Side-chain replacements in a minibinder against archaeal translation initiation factor 1A

Target, translation initiation factor 1A from Archaea: MKRKQQHKPIKHNASAEQPQFLRLPKSNEVLGIVIQRLANKHFYVKCSDGKVRLCRMPGSFKFKKMWVRENSIVIVEIPPIQGNIKGEIVYSYNDVGKSKLEERKLLDFVNLL

Starting binder: SKEEEEIRELEEEMEELLREIKEKGIFSKEEQEEVLRRKEELMERVMEVVKDREERAKLFMMLLNIMDEFDEVIEKQEEKKKKNQ

In silico complex, binder last:
């Protein structure tokens, strides 16, 4: 047990200094595993909802540090049109994130055929 | 080979679908749903029958082009409706 921490009421340190947040899919998103890289930053992705999708990775400014390759675990945003076969990659997990997803049993879809 | 023949058949079907989309130009709601079903069926067939990674990537890129062309046709169709209002 740590000592009493009666200090500054502003508690931004838990989120700003050591961001241990596990990004989870929103209501219009699913998890996916990249099966194959295609051309033009498109990927063939097996998704947690049982569908496979052809997904693009945006080239926009906020995604310039996203590394996507075969076997990457990603979040796929489902478009309102053609969402059964099309998607957009909006996040890619690193090894720590993948381990946290495994702990939560969120990667079982990877082994389903 | 058998896979080469199936790839050729898939290419021909994709080319035909693309041609239909470009030539028809106007689609009812029911016809749009049928085009969607055909795209989904083509994707499933590529996944099932094409094992070669290079050929599979080629066919998926053709399917993406079909999706993009169809979106463009539907956008033009909707723009014409709005101009008539």
């Amino acid at each position: 047990m740590k000592r009493k921490q009666q200090h500054k009421p502003i508690k931004h340190n838990a989120s700003a200094e050591q961001p241990q947040f596990l990004r989870l899919p929103k209501s219009n998103e699913v998890l996916g595993i990249v099966i194959q890289r295609l051309a033009n930053k498109h990927f063939y992705v097996k998704c947690s909802d049982g569908k496979v999708r052809l997904c693009r990775m945006p080239g926009s400014f906020k995604f310039k540090k996203m590394w996507v390759r075969e076997n990457s675990i990603v979040i796929v945003e489902i478009p309102p049109i053609q969402g059964n076969i099309k998607g957009e990659i909006v996040y890619s997990y690193n090894d720590v994130g993948k381990s946290k997803l495994e702990e939560r049993k969120l990667l079982d879809f990877v082994n389903l055929l | 080979s058998k896979e080469e023949e199936e790839i050729r058949e898939l290419e021909e079907e994709m080319e035909e679908l693309l041609r239909e989309i470009k030539e028809k130009g106007i689609f009812s709601k029911e016809e749009q749903e049928e085009v969607l079903r055909r795209k989904e069926e083509l994707m499933e067939r590529v996944m099932e029958v094409v094992k070669d990674r290079e050929e599979r990537a080629k066919l998926f890129m053709m399917l993406l082009n079909i999706m993009d062309e169809f979106d463009e046709v539907i956008e033009k169709q909707e723009e014409k409706k709005k101009k008539n209002q």

All structures and outcomes described here are computed predictions, and none has been tested by experiment.

Variant 1. R53K, in binder helix 3, is a predicted loss for binding. Like the arginine, Lys53 lies against target Gln36, shares a hydrogen bond with it through the backbone and forms a salt bridge with target Glu70. These unchanged contacts do not explain the loss, and the starting design remains the parent.

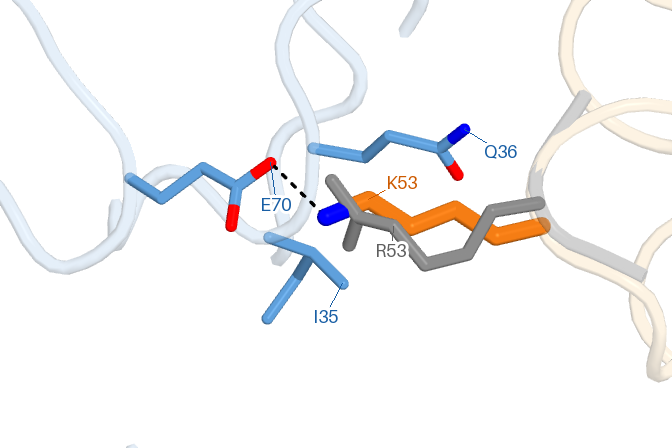
R53K is shown with the old side chain in gray, the new one in orange, and target Ile35, Gln36 and Glu70 in blue. Only one of the repeated predictions is pictured each time, with dashes for its possible hydrogen bonds; a bond that most other predictions lack is treated as absent in the text.

Variant 2. Calculations indicate that F60D strongly disfavors complex formation. In the parent, Phe60 of helix 3 rests on Leu38, Tyr44 and Leu54 of the target's strands, whereas the variant cannot be placed reliably on the target. Aspartate probably covers too little of this hydrophobic patch and brings a charge that is costly to bury.

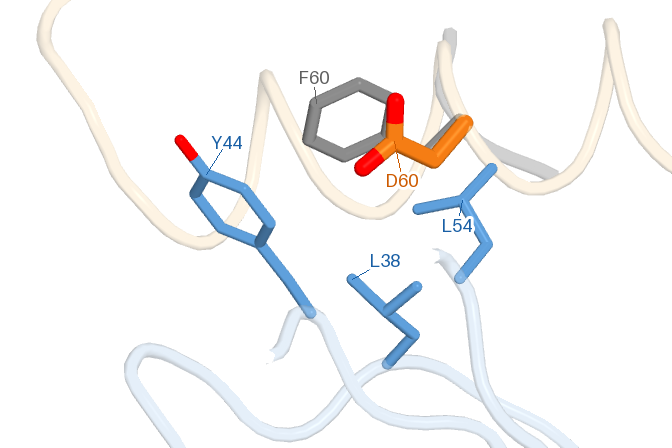
F60D is overlaid on the parent's pose, with target Leu38, Tyr44 and Leu54.

Variant 3. The expected effect of D71N is to weaken binding. Asp71, further along helix 3, forms a hydrogen bond with target Gln82 and a salt bridge with target Lys86. Asn71 keeps neither and only grazes target Ile81 and Gln82. Since the two side chains are similar in size, the missing negative charge is the likely cause.

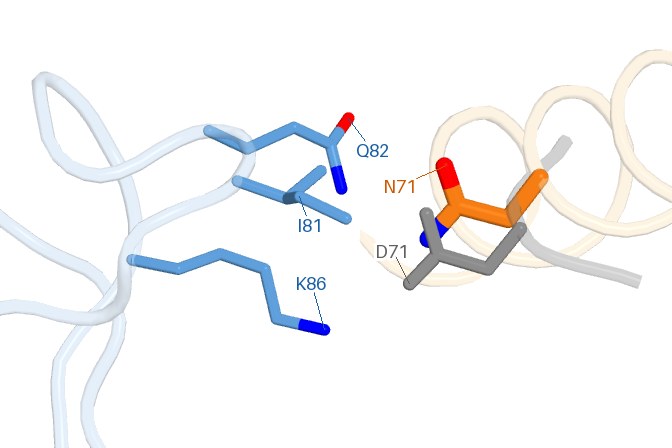
D71N is shown with target Ile81, Gln82 and Lys86.

Variant 4. For R56F, the predicted verdict is strongly destabilizing for binding. The parent's Arg56, in helix 3, hydrogen-bonds to target Gln36 and lies along target Tyr44. With phenylalanine, no dependable binding arrangement emerges. A ring could in principle pack against tyrosine, but it lacks the flexible reach and hydrogen-bond donors that appear to suit this site.

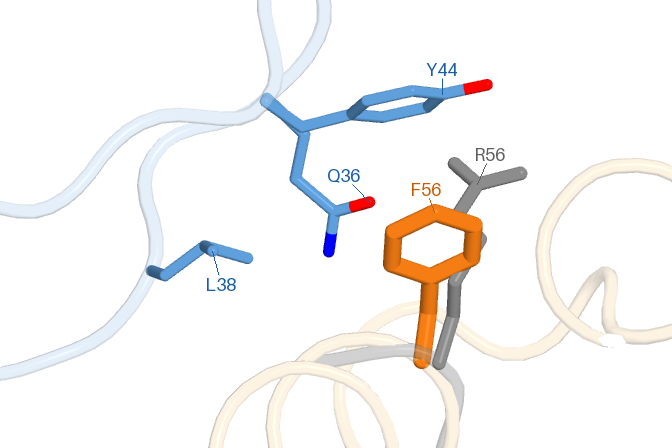
R56F is overlaid on the parent's pose, with target Gln36, Leu38 and Tyr44.

Variant 5. A57Y is a large loss for predicted binding. Ala57 of helix 3 makes only glancing contact with target Gln36 and Leu38, and the tyrosine variant has no well-defined position on the target. A light contact need not mean spare room: the helix may pass too close to the target here to admit an aromatic ring.

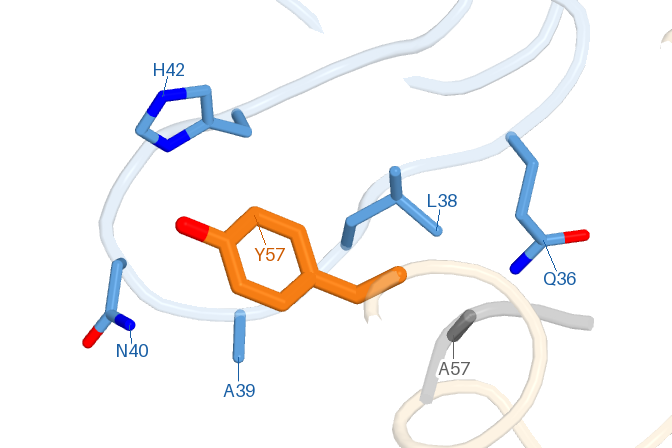
A57Y is shown with target Gln36, Leu38, Ala39, Asn40 and His42.

Variant 6. According to the calculations, F60H strongly disfavors association with the target. The packing of Phe60 against target Leu38, Tyr44 and Leu54 gives way to an uncertain complex. Histidine retains a flat ring but is smaller and more polar. Together with F60D, this suggests that the patch needs a sizable nonpolar surface.

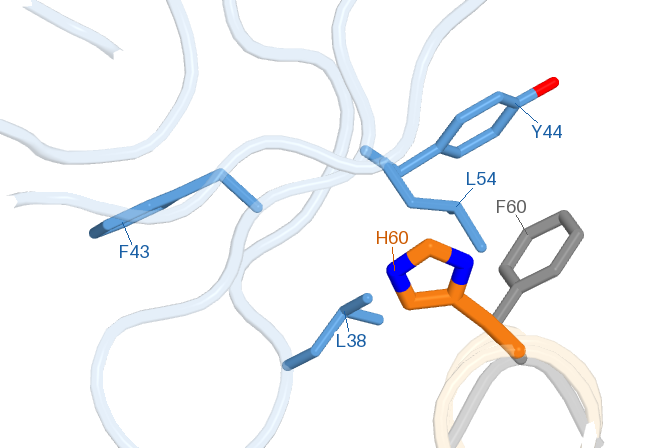
F60H is overlaid on the parent's pose, with target Leu38, Phe43, Tyr44 and Leu54.

Variant 7. What M61W does to modelled binding is weaken it greatly. Met61 of helix 3 lies over target Leu38 and Ala39, while the tryptophan variant yields no trustworthy complex. Both side chains are hydrophobic, so shape is the more plausible problem: methionine can bend to follow a surface, whereas the indole ring is broad and rigid.

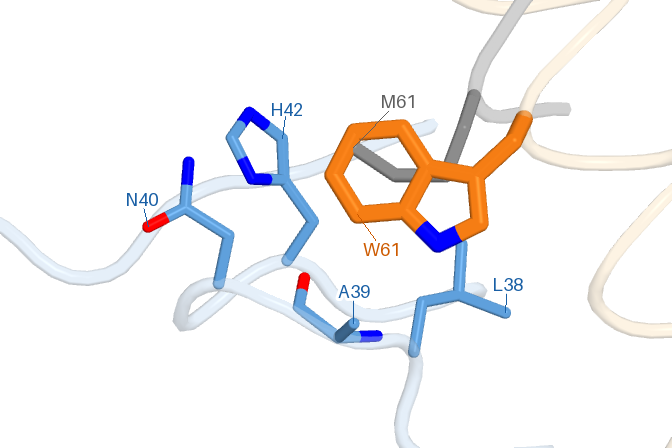
M61W is shown with target Leu38, Ala39, Asn40 and His42.

Variant 8. The replacement L64V is judged stabilizing for binding in the model. Val64, in helix 3, meets target His42 and Leu54, just as leucine does. Elsewhere, binder Met61 gains packing against target His42, binder Met67 against target Leu54, and binder Glu40 against target Asn84. The shorter side chain may let its neighbors settle closer while still filling its own site. This variant becomes the parent.

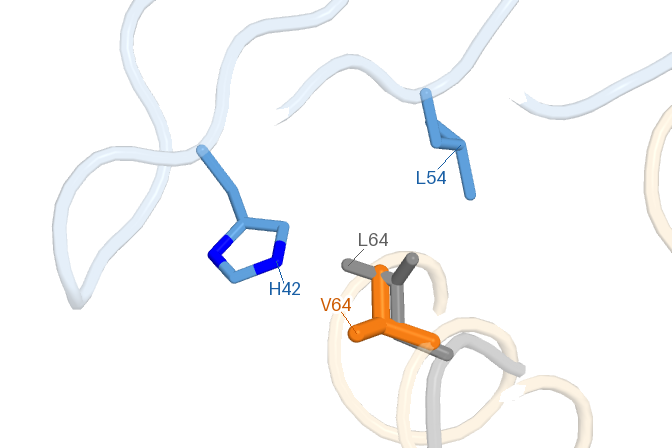
L64V is shown with target His42 and Leu54.

Variant 9. E40K, in binder helix 2, is an expected loss for binding. Glu40 hydrogen-bonds to Asn84 in a target loop and packs against both Asn84 and the adjacent Ile85. Lys40 retains only the Ile85 contact. Its aliphatic stem can evidently still pack, so the loss probably comes from the polar tip, which has the opposite charge and cannot accept a hydrogen bond. The parent keeps Glu40.

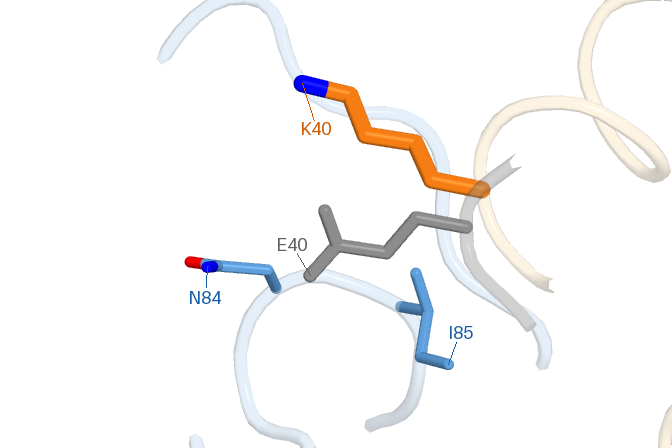
E40K is shown with target Asn84 and Ile85.

Variant 10. Calculations indicate that L63F disfavors complex formation. Leucine and phenylalanine at this helix 3 position both touch target Leu54. In the variant, however, binder Glu40 no longer packs against target Asn84, nor binder Met47 against target Val52. Both losses fall in helix 2, suggesting that the larger ring disturbs how that helix sits.

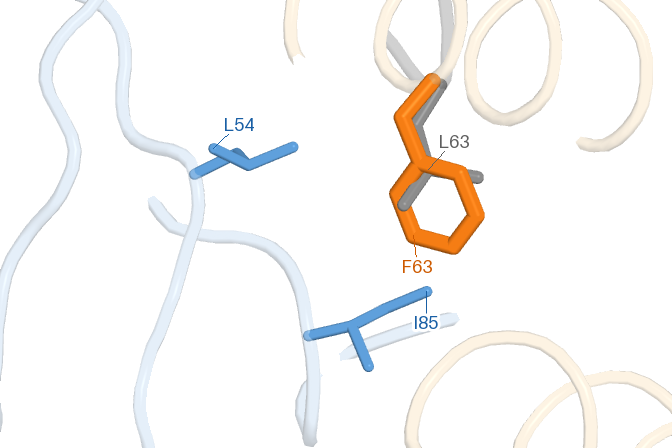
L63F is shown with target Leu54 and Ile85.

Variant 11. L36K leaves predicted binding about as it is. Leu36 of helix 2 leans on target Gln82, whereas Lys36 makes no lasting contact with the target. Binder Glu40 also loses its packing against target Asn84. The leucine contact therefore seems to contribute little. The replacement is not carried forward.

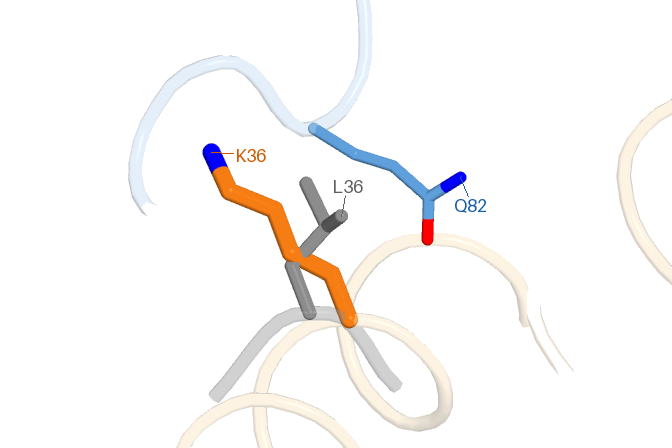
L36K is shown with target Gln82.

Variant 12. The change R56N is rated strongly destabilizing for the computed complex. Where Arg56 reaches target Gln36 and Tyr44, the asparagine variant has no reliable bound position. Asparagine can donate hydrogen bonds but is much shorter and uncharged. Since phenylalanine also fares badly, neither polarity nor bulk alone appears to substitute for arginine.

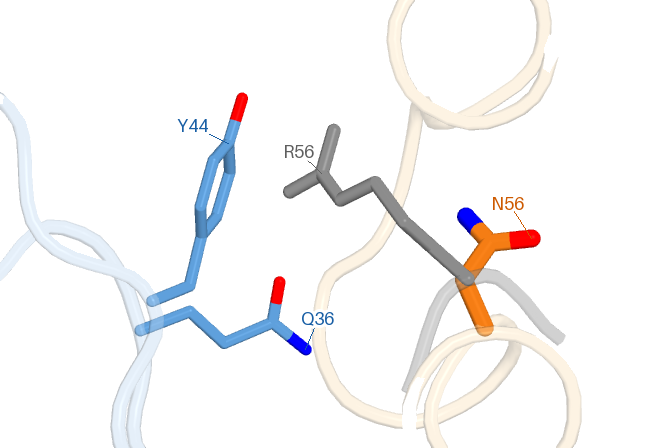
R56N is overlaid on the parent's pose, with target Gln36 and Tyr44.

Variant 13. L63S is a severe loss for predicted binding. Leu63 packs against target Leu54, and with serine the placement of the binder becomes uncertain. A small polar side chain presumably leaves a gap beside this hydrophobic residue and may also weaken the helix. Taken with L63F, the result points to a nonpolar side chain of intermediate size.

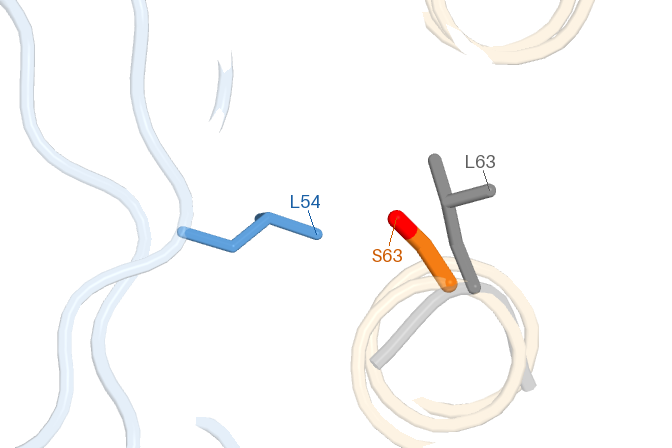
L63S is overlaid on the parent's pose, with target Leu54.

Variant 14. By calculation, D71V strongly disfavors binding to the target. Valine can supply neither the hydrogen bond of Asp71 to target Gln82 nor its salt bridge to target Lys86, and no convincing complex results. The penalty exceeds that of D71N, perhaps because valine removes polarity as well as charge.

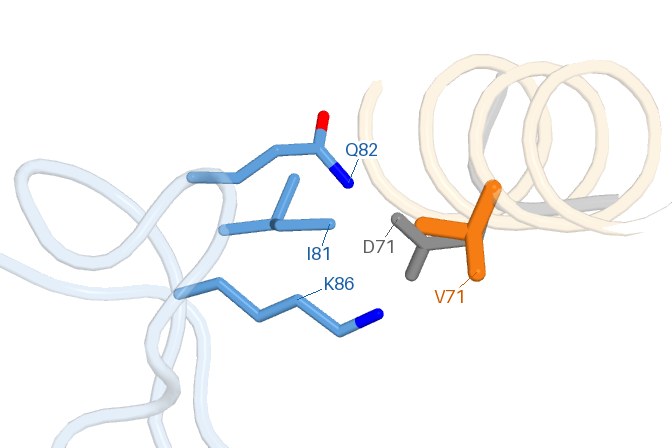
D71V is overlaid on the parent's pose, with target Ile81, Gln82 and Lys86.

Variant 15. The modelled effect of L36E is to strengthen binding. Leucine touches only target Gln82, but Glu36 extends along the loop to Asn84 and Ile85 as well and hydrogen-bonds to the Asn84 backbone. Binder Ala57 also gains packing against target Leu38. In exchange, binder Glu40 loses its packing against target Asn84, binder Met47 its contact with target Val52, and binder Arg56 its hydrogen bond to target Gln36. As lysine brings no gain here, the benefit probably lies in the carboxylate engaging the loop backbone. This variant becomes the parent.

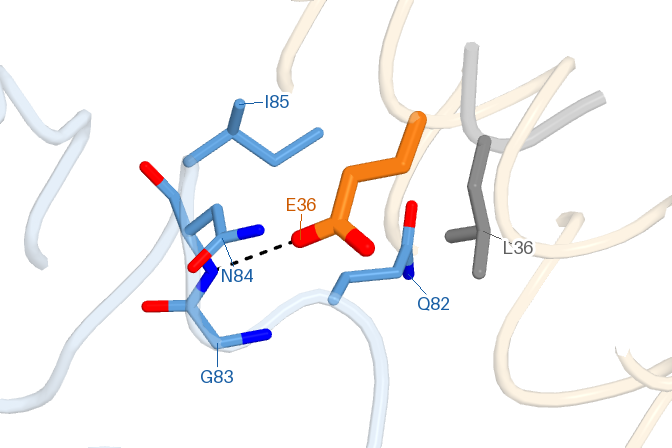
L36E is shown with target Gln82, Gly83, Asn84 and Ile85.

Variant 16. For V64A, the computed verdict is strongly destabilizing for binding. Val64 packs against target His42 and Leu54, which Ala64 scarcely reaches. Binder Glu36 also loses contact with target Ile85, and binder Ala57 with target Leu38. Smaller is therefore not always better: leucine seems somewhat too large for this site and alanine much too small. The parent keeps Val64.

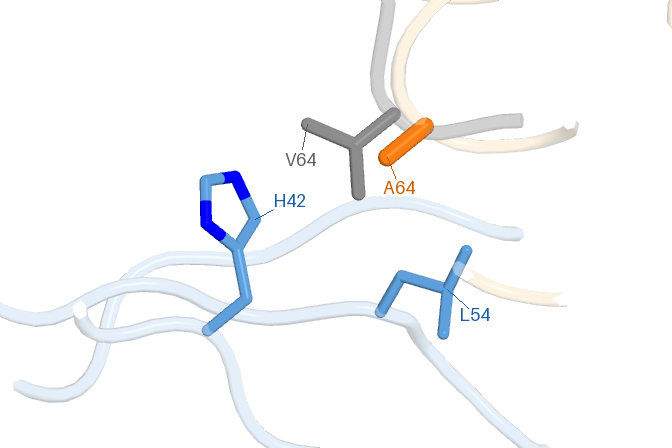
V64A is shown with target His42 and Leu54.

The best design overall is variant 15, which carries L64V and L36E. It is predicted to bind far better than the starting design, with a confidently modelled interface.

Final binder: SKEEEEIRELEEEMEELLREIKEKGIFSKEEQEEVERRKEELMERVMEVVKDREERAKLFMMLVNIMDEFDEVIEKQEEKKKKNQ

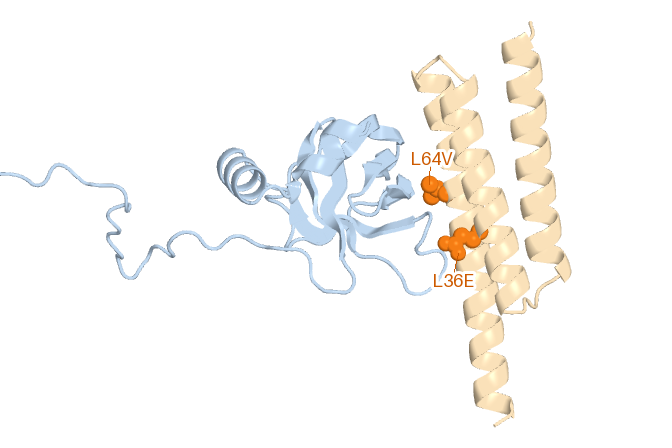
The final complex is shown with the target in pale blue, the binder in pale orange, and side chains that differ from the start as orange spheres.

The predictions favor a closely fitted nonpolar face on binder helix 3, covering target Leu38, His42, Tyr44 and Leu54. This face does best with phenylalanine at position 60, flexible methionine at 61, leucine at 63, valine at 64 and a small alanine at 57. Binder Met43, Met47 and Met67 extend the packing across the target's strands and toward Ile85, although no variant tests them.

Around this face, the predictions favor acidic binder residues near the target segment from Gln82 to Lys86: Glu36 for the Asn84 backbone, Glu40 beside Ile85, and Asp71 for Gln82 and Lys86. Near target Gln36 and Glu70, they favor arginine at binder position 53. Arginine is also preferred at 56, although that preference is seen in earlier parents and its hydrogen bond is absent from the final model.

The binder replacements to avoid, on these predictions, are bulky rings at 57, 61 and 63, polar side chains at 60 and 63, alanine at 64, loss of the negative charge at 40 or 71, and loss of arginine at 53 or 56.